Q: The target is an Nmd3 N-terminal domain-containing protein from candidate division NC10.

Its sequence is: MLPAKARFVRRDKALPSTSPLPDPKPSRDPAICSTCQAVWRKGNWSVDPAIRREVMRWNTPTPAICPACRSTKEGTPTGILYLMGSFLEKNRGEILNLLRNAERAAAAKNPMERIIRIEEDSRYPLVVETTSEKLARRLGRAVSKACGGTLDIRFSREDKLVRVYWRRDAAGRAA

The starting nanobody, numbered sequentially, is: QVQLQESGGGLVQAGGSLRLSCAASGNTFSDNMMGWYRQAPGKEREFVAAIDPFGSPLYADSVKGRFTISRDNAKNTVYLQMNSLKPEDTAVYYCASNVRHYWGQGTQVTVSS

A model of the two together, with the target as the first chain:
Amino acid sequence: MLPAKARFVRRDKALPSTSPLPDPKPSRDPAICSTCQAVWRKGNWSVDPAIRREVMRWNTPTPAICPACRSTKEGTPTGILYLMGSFLEKNRGEILNLLRNAERAAAAKNPMERIIRIEEDSRYPLVVETTSEKLARRLGRAVSKACGGTLDIRFSREDKLVRVYWRRDAAGRAA
Amino acid sequence: QVQLQESGGGLVQAGGSLRLSCAASGNTFSDNMMGWYRQAPGKEREFVAAIDPFGSPLYADSVKGRFTISRDNAKNTVYLQMNSLKPEDTAVYYCASNVRHYWGQGTQVTVSS
């Protein structure tokens, strides 16, 4: 059995220059996401129920769509985690639980970090799309820490994606 | 966007061999998981093989030992060497990127008895 090792490969070339226009912000403070009810206030999105209750009690927040819900609706991930190997097939449920737990922990600090989609083709690697590169890395590290295997991370500048590759075959007899 | 072009399909006798190629346009090939799927008439599209950027392959059980996937990052090309072909391998073979579900148009493989 090969123990887990985090390996980082050379990133692609430097990012292209930023867009001249900033990401859209809600037109008013406070705003509320019409899909997930995250609240925009003082330059930050929050899912804290106490903040939402305060905003709803004292203000009429403007409807908006938060970056996480926009990314989900448009299918535009910035992080992708590939999980593969025979260990995955024998331990799929436990690995899915690890991913959801790591997502919850990340979302507690930044509610815009979410899993967009988990593609579940049993004959194809498990593919996890995320709203942020940081979340894809965190998910890969969580699986690697709990389950071992190999972990490789690549950033693709042209499509602005972080791709995280985790593989573990079942503890097996060497051929 | 990514464009994928398959080639190498055709008619072959059972027991024969074919080599499929998939040329990828765009600049994400070397970072991407590439794969092959196939679809026979009246059946759902099924996974055949995939290869990660580091050259590690994954195969469907029905093709293990007979098919070999490989990639040439310098040519932005993925290959599927298909040996010991059987009539049940008859299908349209699609090259795919698992990201964003980019697919080629497919190449027909027909294996005659």

A: All structures and effects on binding here are computed, not measured, and reflect how a structure prediction model judges the interface.

Q: In the binder's CDR3, Val99 touches target Ile80 and Tyr82, and His101 hydrogen-bonds to target Glu119. What do V99W and H101R do?

A: The modelled interaction gets stronger, and both carry forward. The pose shifts: Trp99 lies against target Tyr82, Pro125 and Val127, and Arg101 forms a salt bridge with target Glu129. Broader hydrophobic contact, charge pairing or both may contribute.

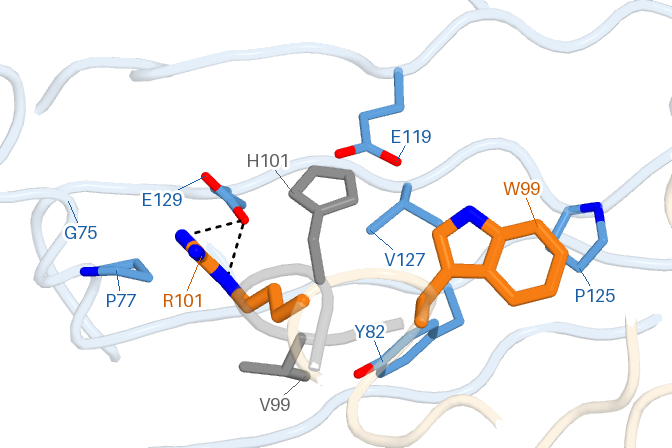
V99W and H101R near target Tyr82 and Glu129, with the old binder overlaid on the new pose, old side chains gray, new ones orange and target residues blue. Each close-up shows one of several predicted models, with close polar atoms joined by dashes; some don't hold up in repeat predictions, and the text doesn't count them.

Q: What about P53A and S56E in CDR2, where Pro53 meets target Tyr165 and Ser56 meets target Arg167?

A: They are predicted to be harmful and are dropped. Ala53 keeps Tyr165 and adds target Arg154, but Glu56 only grazes Arg167 despite their opposite charges. Losing proline's rigidity may also cost something.

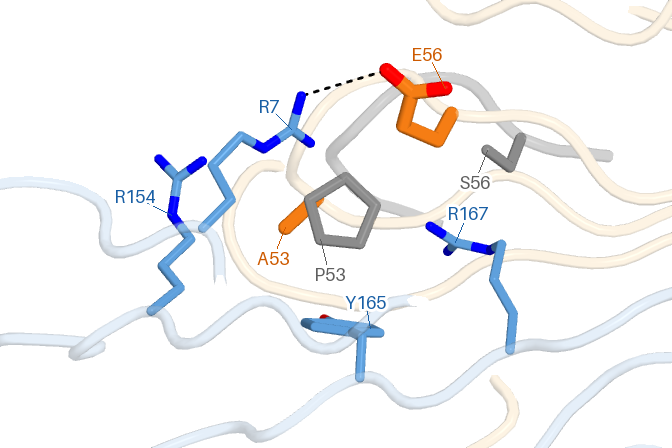
P53A and S56E beside target Arg154, Tyr165 and Arg167.

Q: N27R, D52M and R100H span all three CDRs. Asn27 touches target Glu158, Asp52 touches target Tyr165, and Arg100 pairs with target Asp121. What happens?

A: The modelled interaction gets far weaker, so none is kept. The binder cannot be placed reliably, leaving the cause uncertain, though losing the Arg100 salt bridge is a candidate.

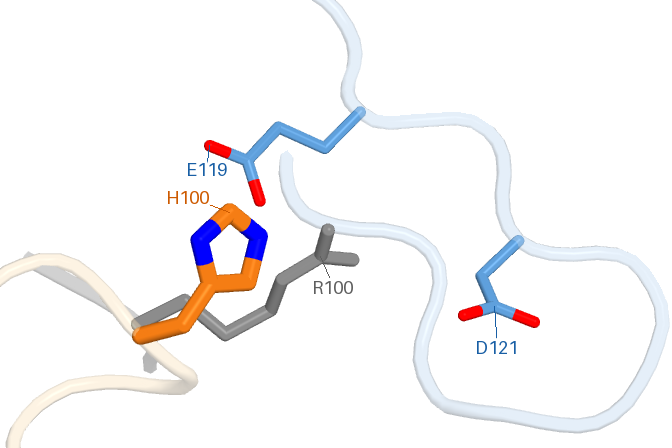
R100H overlaid on the earlier pose, near target Glu119 and Asp121.

Q: CDR1's Asp31 has a salt bridge to target Arg154 and hydrogen bonds to target Ser156 and Tyr165. How does D31N fare?

A: It is predicted to be harmful, and Asp31 stays. Asn31 still hydrogen-bonds to Arg154 but loses the salt bridge and the Ser156 bond. The two side chains are similar in shape, so this lone substitution suggests the charge matters.

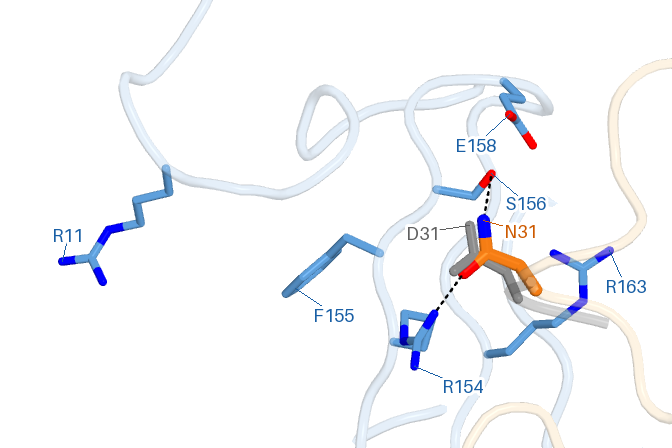
D31N among target Arg154, Ser156 and Arg163.

Q: And T28N, M33I and N98T? In CDR1, Thr28 skims the target around Asp159, and Met33 contacts target Tyr82, Met84, Pro125 and Tyr165. CDR3's Asn98 hydrogen-bonds to target Arg163.

A: Together they are predicted to be helpful, giving the best design so far. In a shifted pose, Asn28 hydrogen-bonds to Asp159, Ile33 covers the same hydrophobic patch, and Thr98 touches Pro125. Binder Asp31 gains a salt bridge to Arg163. The overall fit may be better, but no single substitution can be credited.

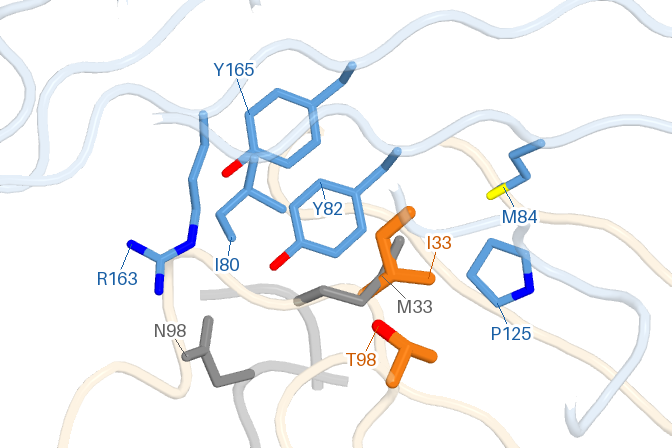
M33I and N98T near target Tyr82, Pro125 and Arg163.

Q: In CDR1, Asp31 now pairs with target Arg154 and Arg163, Asn32 hydrogen-bonds to target Tyr82, and Ile33 covers that patch. What follows from D31Q, N32Y and I33D?

A: A much weaker modelled interaction, so they are discarded. No dependable pose emerges. Removing a paired charge while putting another against hydrophobic surface is plausibly costly.

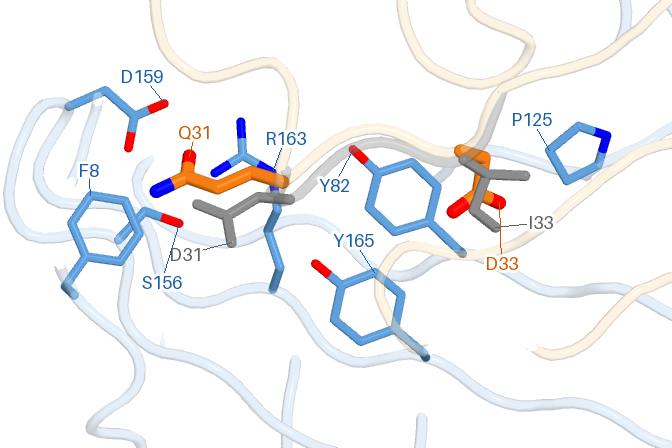
D31Q and I33D overlaid on the earlier pose, near target Tyr82 and Arg163.

Q: CDR1's Asn28 hydrogen-bonds to target Asp159, and CDR2's Pro53 rests on target Tyr165. What of N28Y and P53M?

A: This pair is predicted to be very harmful and is left behind. Bulkier side chains might not fit, but the placement is too uncertain for contacts to explain it.

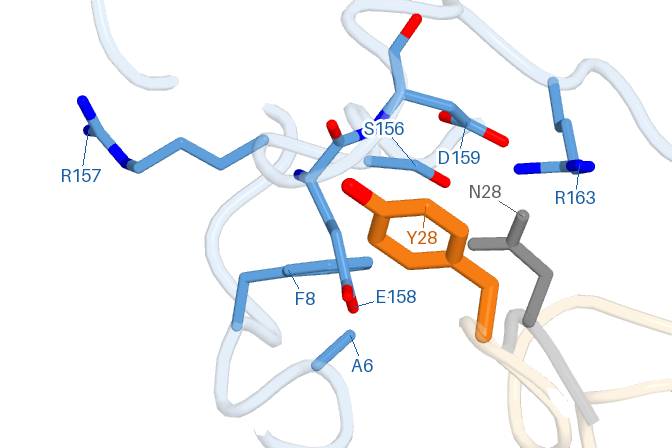
N28Y overlaid on the earlier pose, near target Glu158 and Asp159.

Q: How about S30K and S56V? CDR1's Ser30 brushes target Arg154, and CDR2's Ser56 touches target Arg167.

A: The modelled interaction strengthens, and both are kept. Lys30 makes a backbone hydrogen bond with Arg154, and Val56 lies against Arg167, perhaps suiting its nonpolar stem. Binder Thr98 also gains target Tyr82 and Val127, although binder Asn28 loses its hydrogen bond.

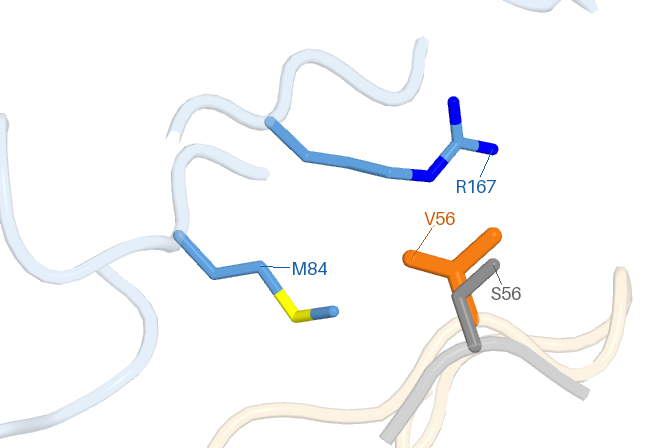
S56V beside target Met84 and Arg167.

Q: D31Y replaces CDR1's arginine-pairing aspartate, alongside D52T and F54L in CDR2. Asp52 forms a salt bridge with target Arg167, and Phe54 lies across target Asp152, Arg154 and Tyr165. What is the result?

A: The variant is predicted to be very harmful and is set aside. It has no trustworthy pose, possibly because it removes both aspartates and the Phe54 ring at once.

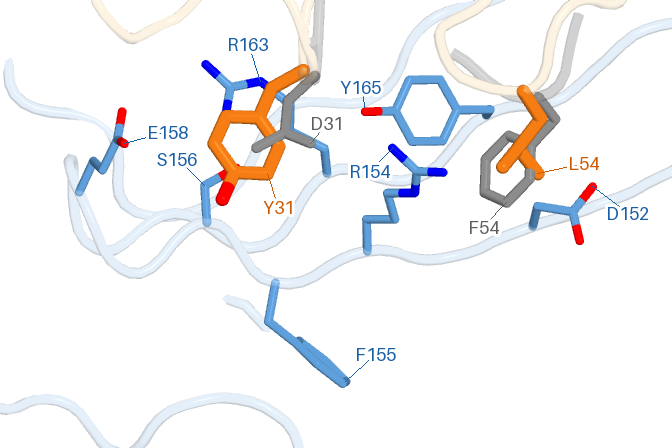
D31Y and F54L overlaid on the earlier pose, near target Arg154 and Tyr165.

Q: What do K30R, V56P and T98L do, one in each CDR? Lys30 bonds to target Arg154, Val56 touches target Arg167, and Thr98 meets target Tyr82, Pro125 and Val127.

A: They weaken the modelled interaction and are not kept. Arg30 gains a salt bridge to target Glu158, but Pro56 hardly reaches Arg167 and Leu98 retains only Pro125. The lost packing may outweigh the new charge pair.

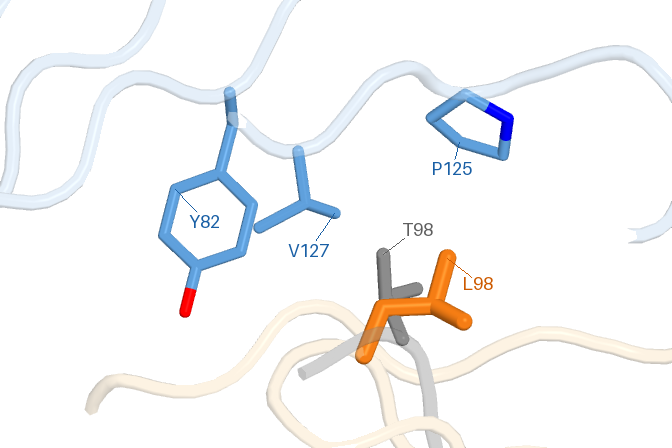
T98L near target Tyr82, Pro125 and Val127.

Q: In the best design so far, CDR3's Arg101 sits near the similarly charged target Arg123. And R101Q?

A: It is predicted to be harmless but no real gain, so Arg101 stays. Gln101 touches target Ser122, while binder Thr98 loses target Tyr82 and Val127. Relieved repulsion and lost packing may cancel.

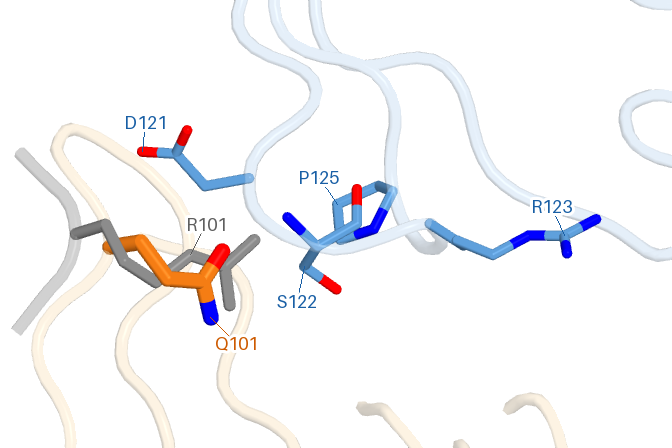
R101Q beside target Ser122 and Arg123.

Q: In CDR2, Asp52 pairs with target Arg167, and Phe54 covers target Asp152, Arg154 and Tyr165. How do D52Y and F54W compare?

A: The modelled interaction is far weaker, and both are dropped. Trp54 keeps the same neighbours, and Tyr52 touches target Met84, Tyr165 and Arg167. However, the Arg167 salt bridge disappears, as does binder Asp31's bridge to Arg154. Larger rings apparently cannot make up for those pairs.

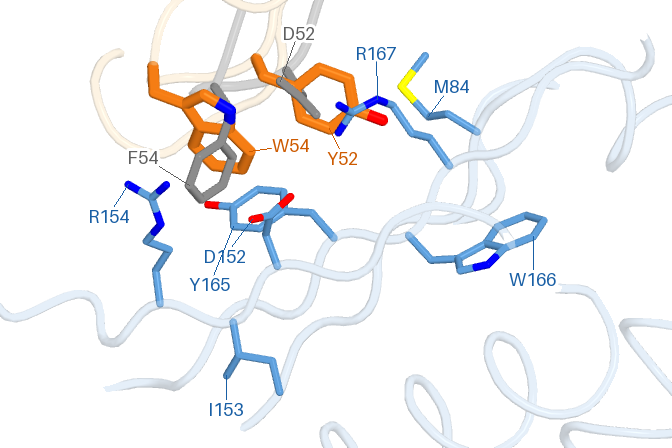
D52Y and F54W near target Arg154, Tyr165 and Arg167.

Q: What if F54I replaces that same ring, while V56G removes the side chain touching target Arg167?

A: The combination is predicted to be very harmful and goes no further. Ile54 only skims target Arg154, Gly56 makes a backbone hydrogen bond with Arg167, and binder Asp31 again loses its Arg154 bridge. Phenylalanine may help hold that arginine in position.

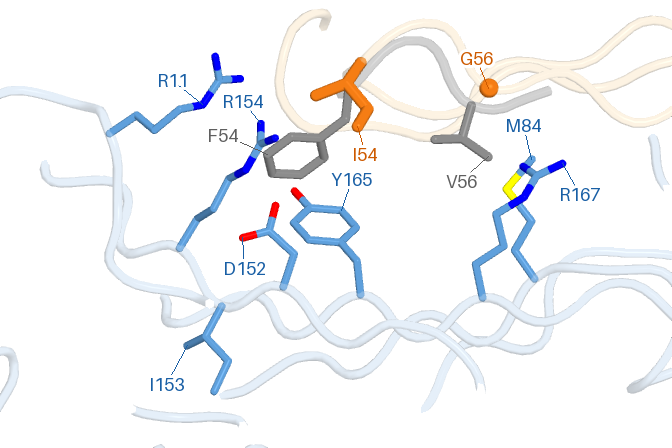
F54I and V56G near target Arg154, Tyr165 and Arg167.

Q: CDR1's Asn32 hydrogen-bonds to target Tyr82. What does N32E change?

A: The modelled interaction gets stronger, making this the best design so far. Glu32 keeps the bond and also rests against Tyr82, probably thanks to its longer reach. Binder Ala50 gains target Pro125, while binder Asp31 gives up its bridge to target Arg163.

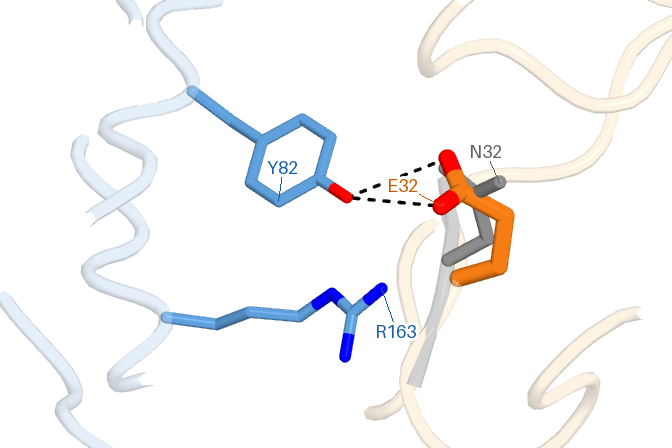
N32E beside target Tyr82 and Arg163.

Q: In that loop, Lys30 has a backbone hydrogen bond with target Arg154, and Asp31 a salt bridge to it. What about K30E and D31T?

A: They are predicted to be very harmful, and neither stays. Glu30 finds no stable partner, and Thr31 hydrogen-bonds to target Arg163 but loses Arg154. A negative charge next door seemingly cannot stand in for Asp31.

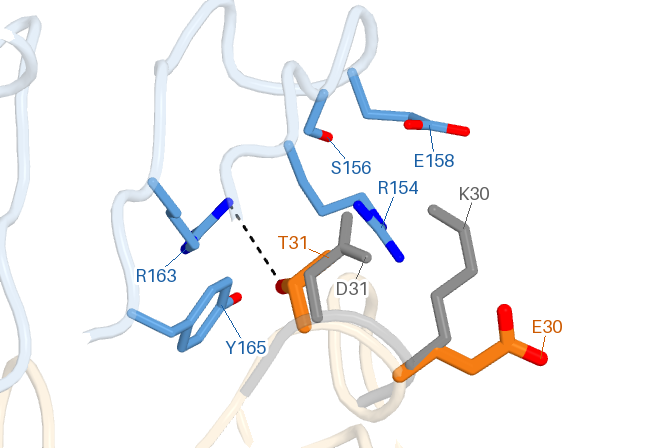
K30E and D31T near target Arg154 and Arg163.

Q: And P53Y with L58V in CDR2, where Pro53 touches target Tyr165 and Leu58 touches target Met84 and Gly85?

A: The modelled interaction weakens greatly, so both are rejected. Tyr53 trades Tyr165 for a hydrogen bond to target Arg154, which loses its bond with binder Lys30. Val58 keeps its neighbours and adds target Tyr124. Disturbance around Arg154 is a possible cause.

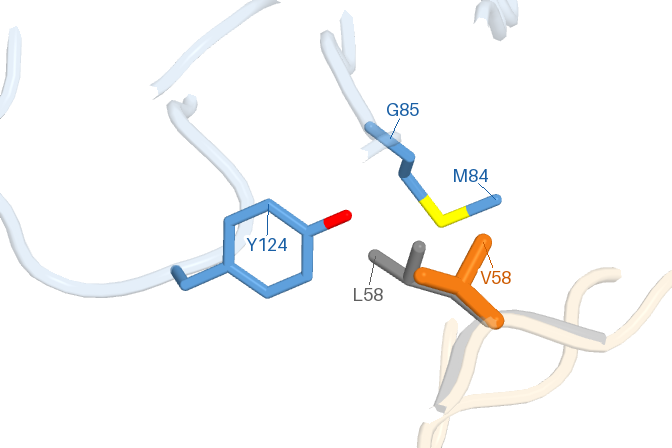
L58V near target Met84, Gly85 and Tyr124, with the old binder overlaid on the new pose.

Q: CDR1's Asp31 pairs with target Arg154. In CDR2, Pro53 meets target Tyr165 and Pro57 grazes target Met84. How do D31W, P53E and P57H fare?

A: They are predicted to be very harmful and are not adopted. The binder's position is unresolved, so contacts give no explanation, though the result matches the other variants replacing Asp31 or Pro53.

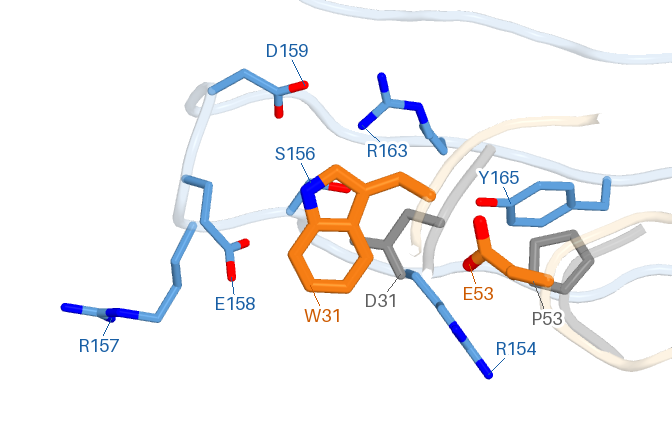
D31W and P53E overlaid on the earlier pose, near target Arg154 and Tyr165.

Q: Which design is best overall?

A: The one carrying T28N, S30K, N32E, M33I, S56V, N98T, V99W and H101R. Its interface is confidently predicted, and its modelled interaction is far stronger than the starting design's.

Its sequence is: QVQLQESGGGLVQAGGSLRLSCAASGNNFKDEIMGWYRQAPGKEREFVAAIDPFGVPLYADSVKGRFTISRDNAKNTVYLQMNSLKPEDTAVYYCASTWRRYWGQGTQVTVSS

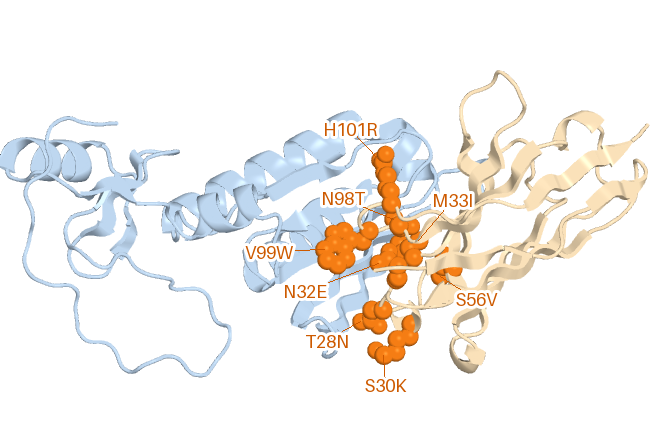
The whole final complex, with the target pale blue, the binder pale orange and side chains differing from the start as orange spheres.

Q: What does this target want from a binder?

A: The predictions favor aspartates at binder positions 31 and 52, pairing with Arg154 and Arg167 on the target's strands. Nearby, they favor binder Pro53 and Phe54 against target Tyr165, with Val56 beside target Arg167.

Around target Tyr82, they favor a hydrogen-bonding glutamate at binder position 32, a hydrophobic isoleucine at 33, a compact threonine at 98 and a broad tryptophan at 99, which ends up also touching target Pro77, Ile80 and Leu161 and hydrogen-bonding to target Glu129. Binder Arg101 finishes paired with target Glu119, though that position appears more tolerant.

They disfavor neutralizing the two aspartates, replacing Pro53 or Phe54, and putting a charge at binder position 33. Of those warnings, only the one for Asp31 rests on an isolated substitution; the others are inferred from combinations.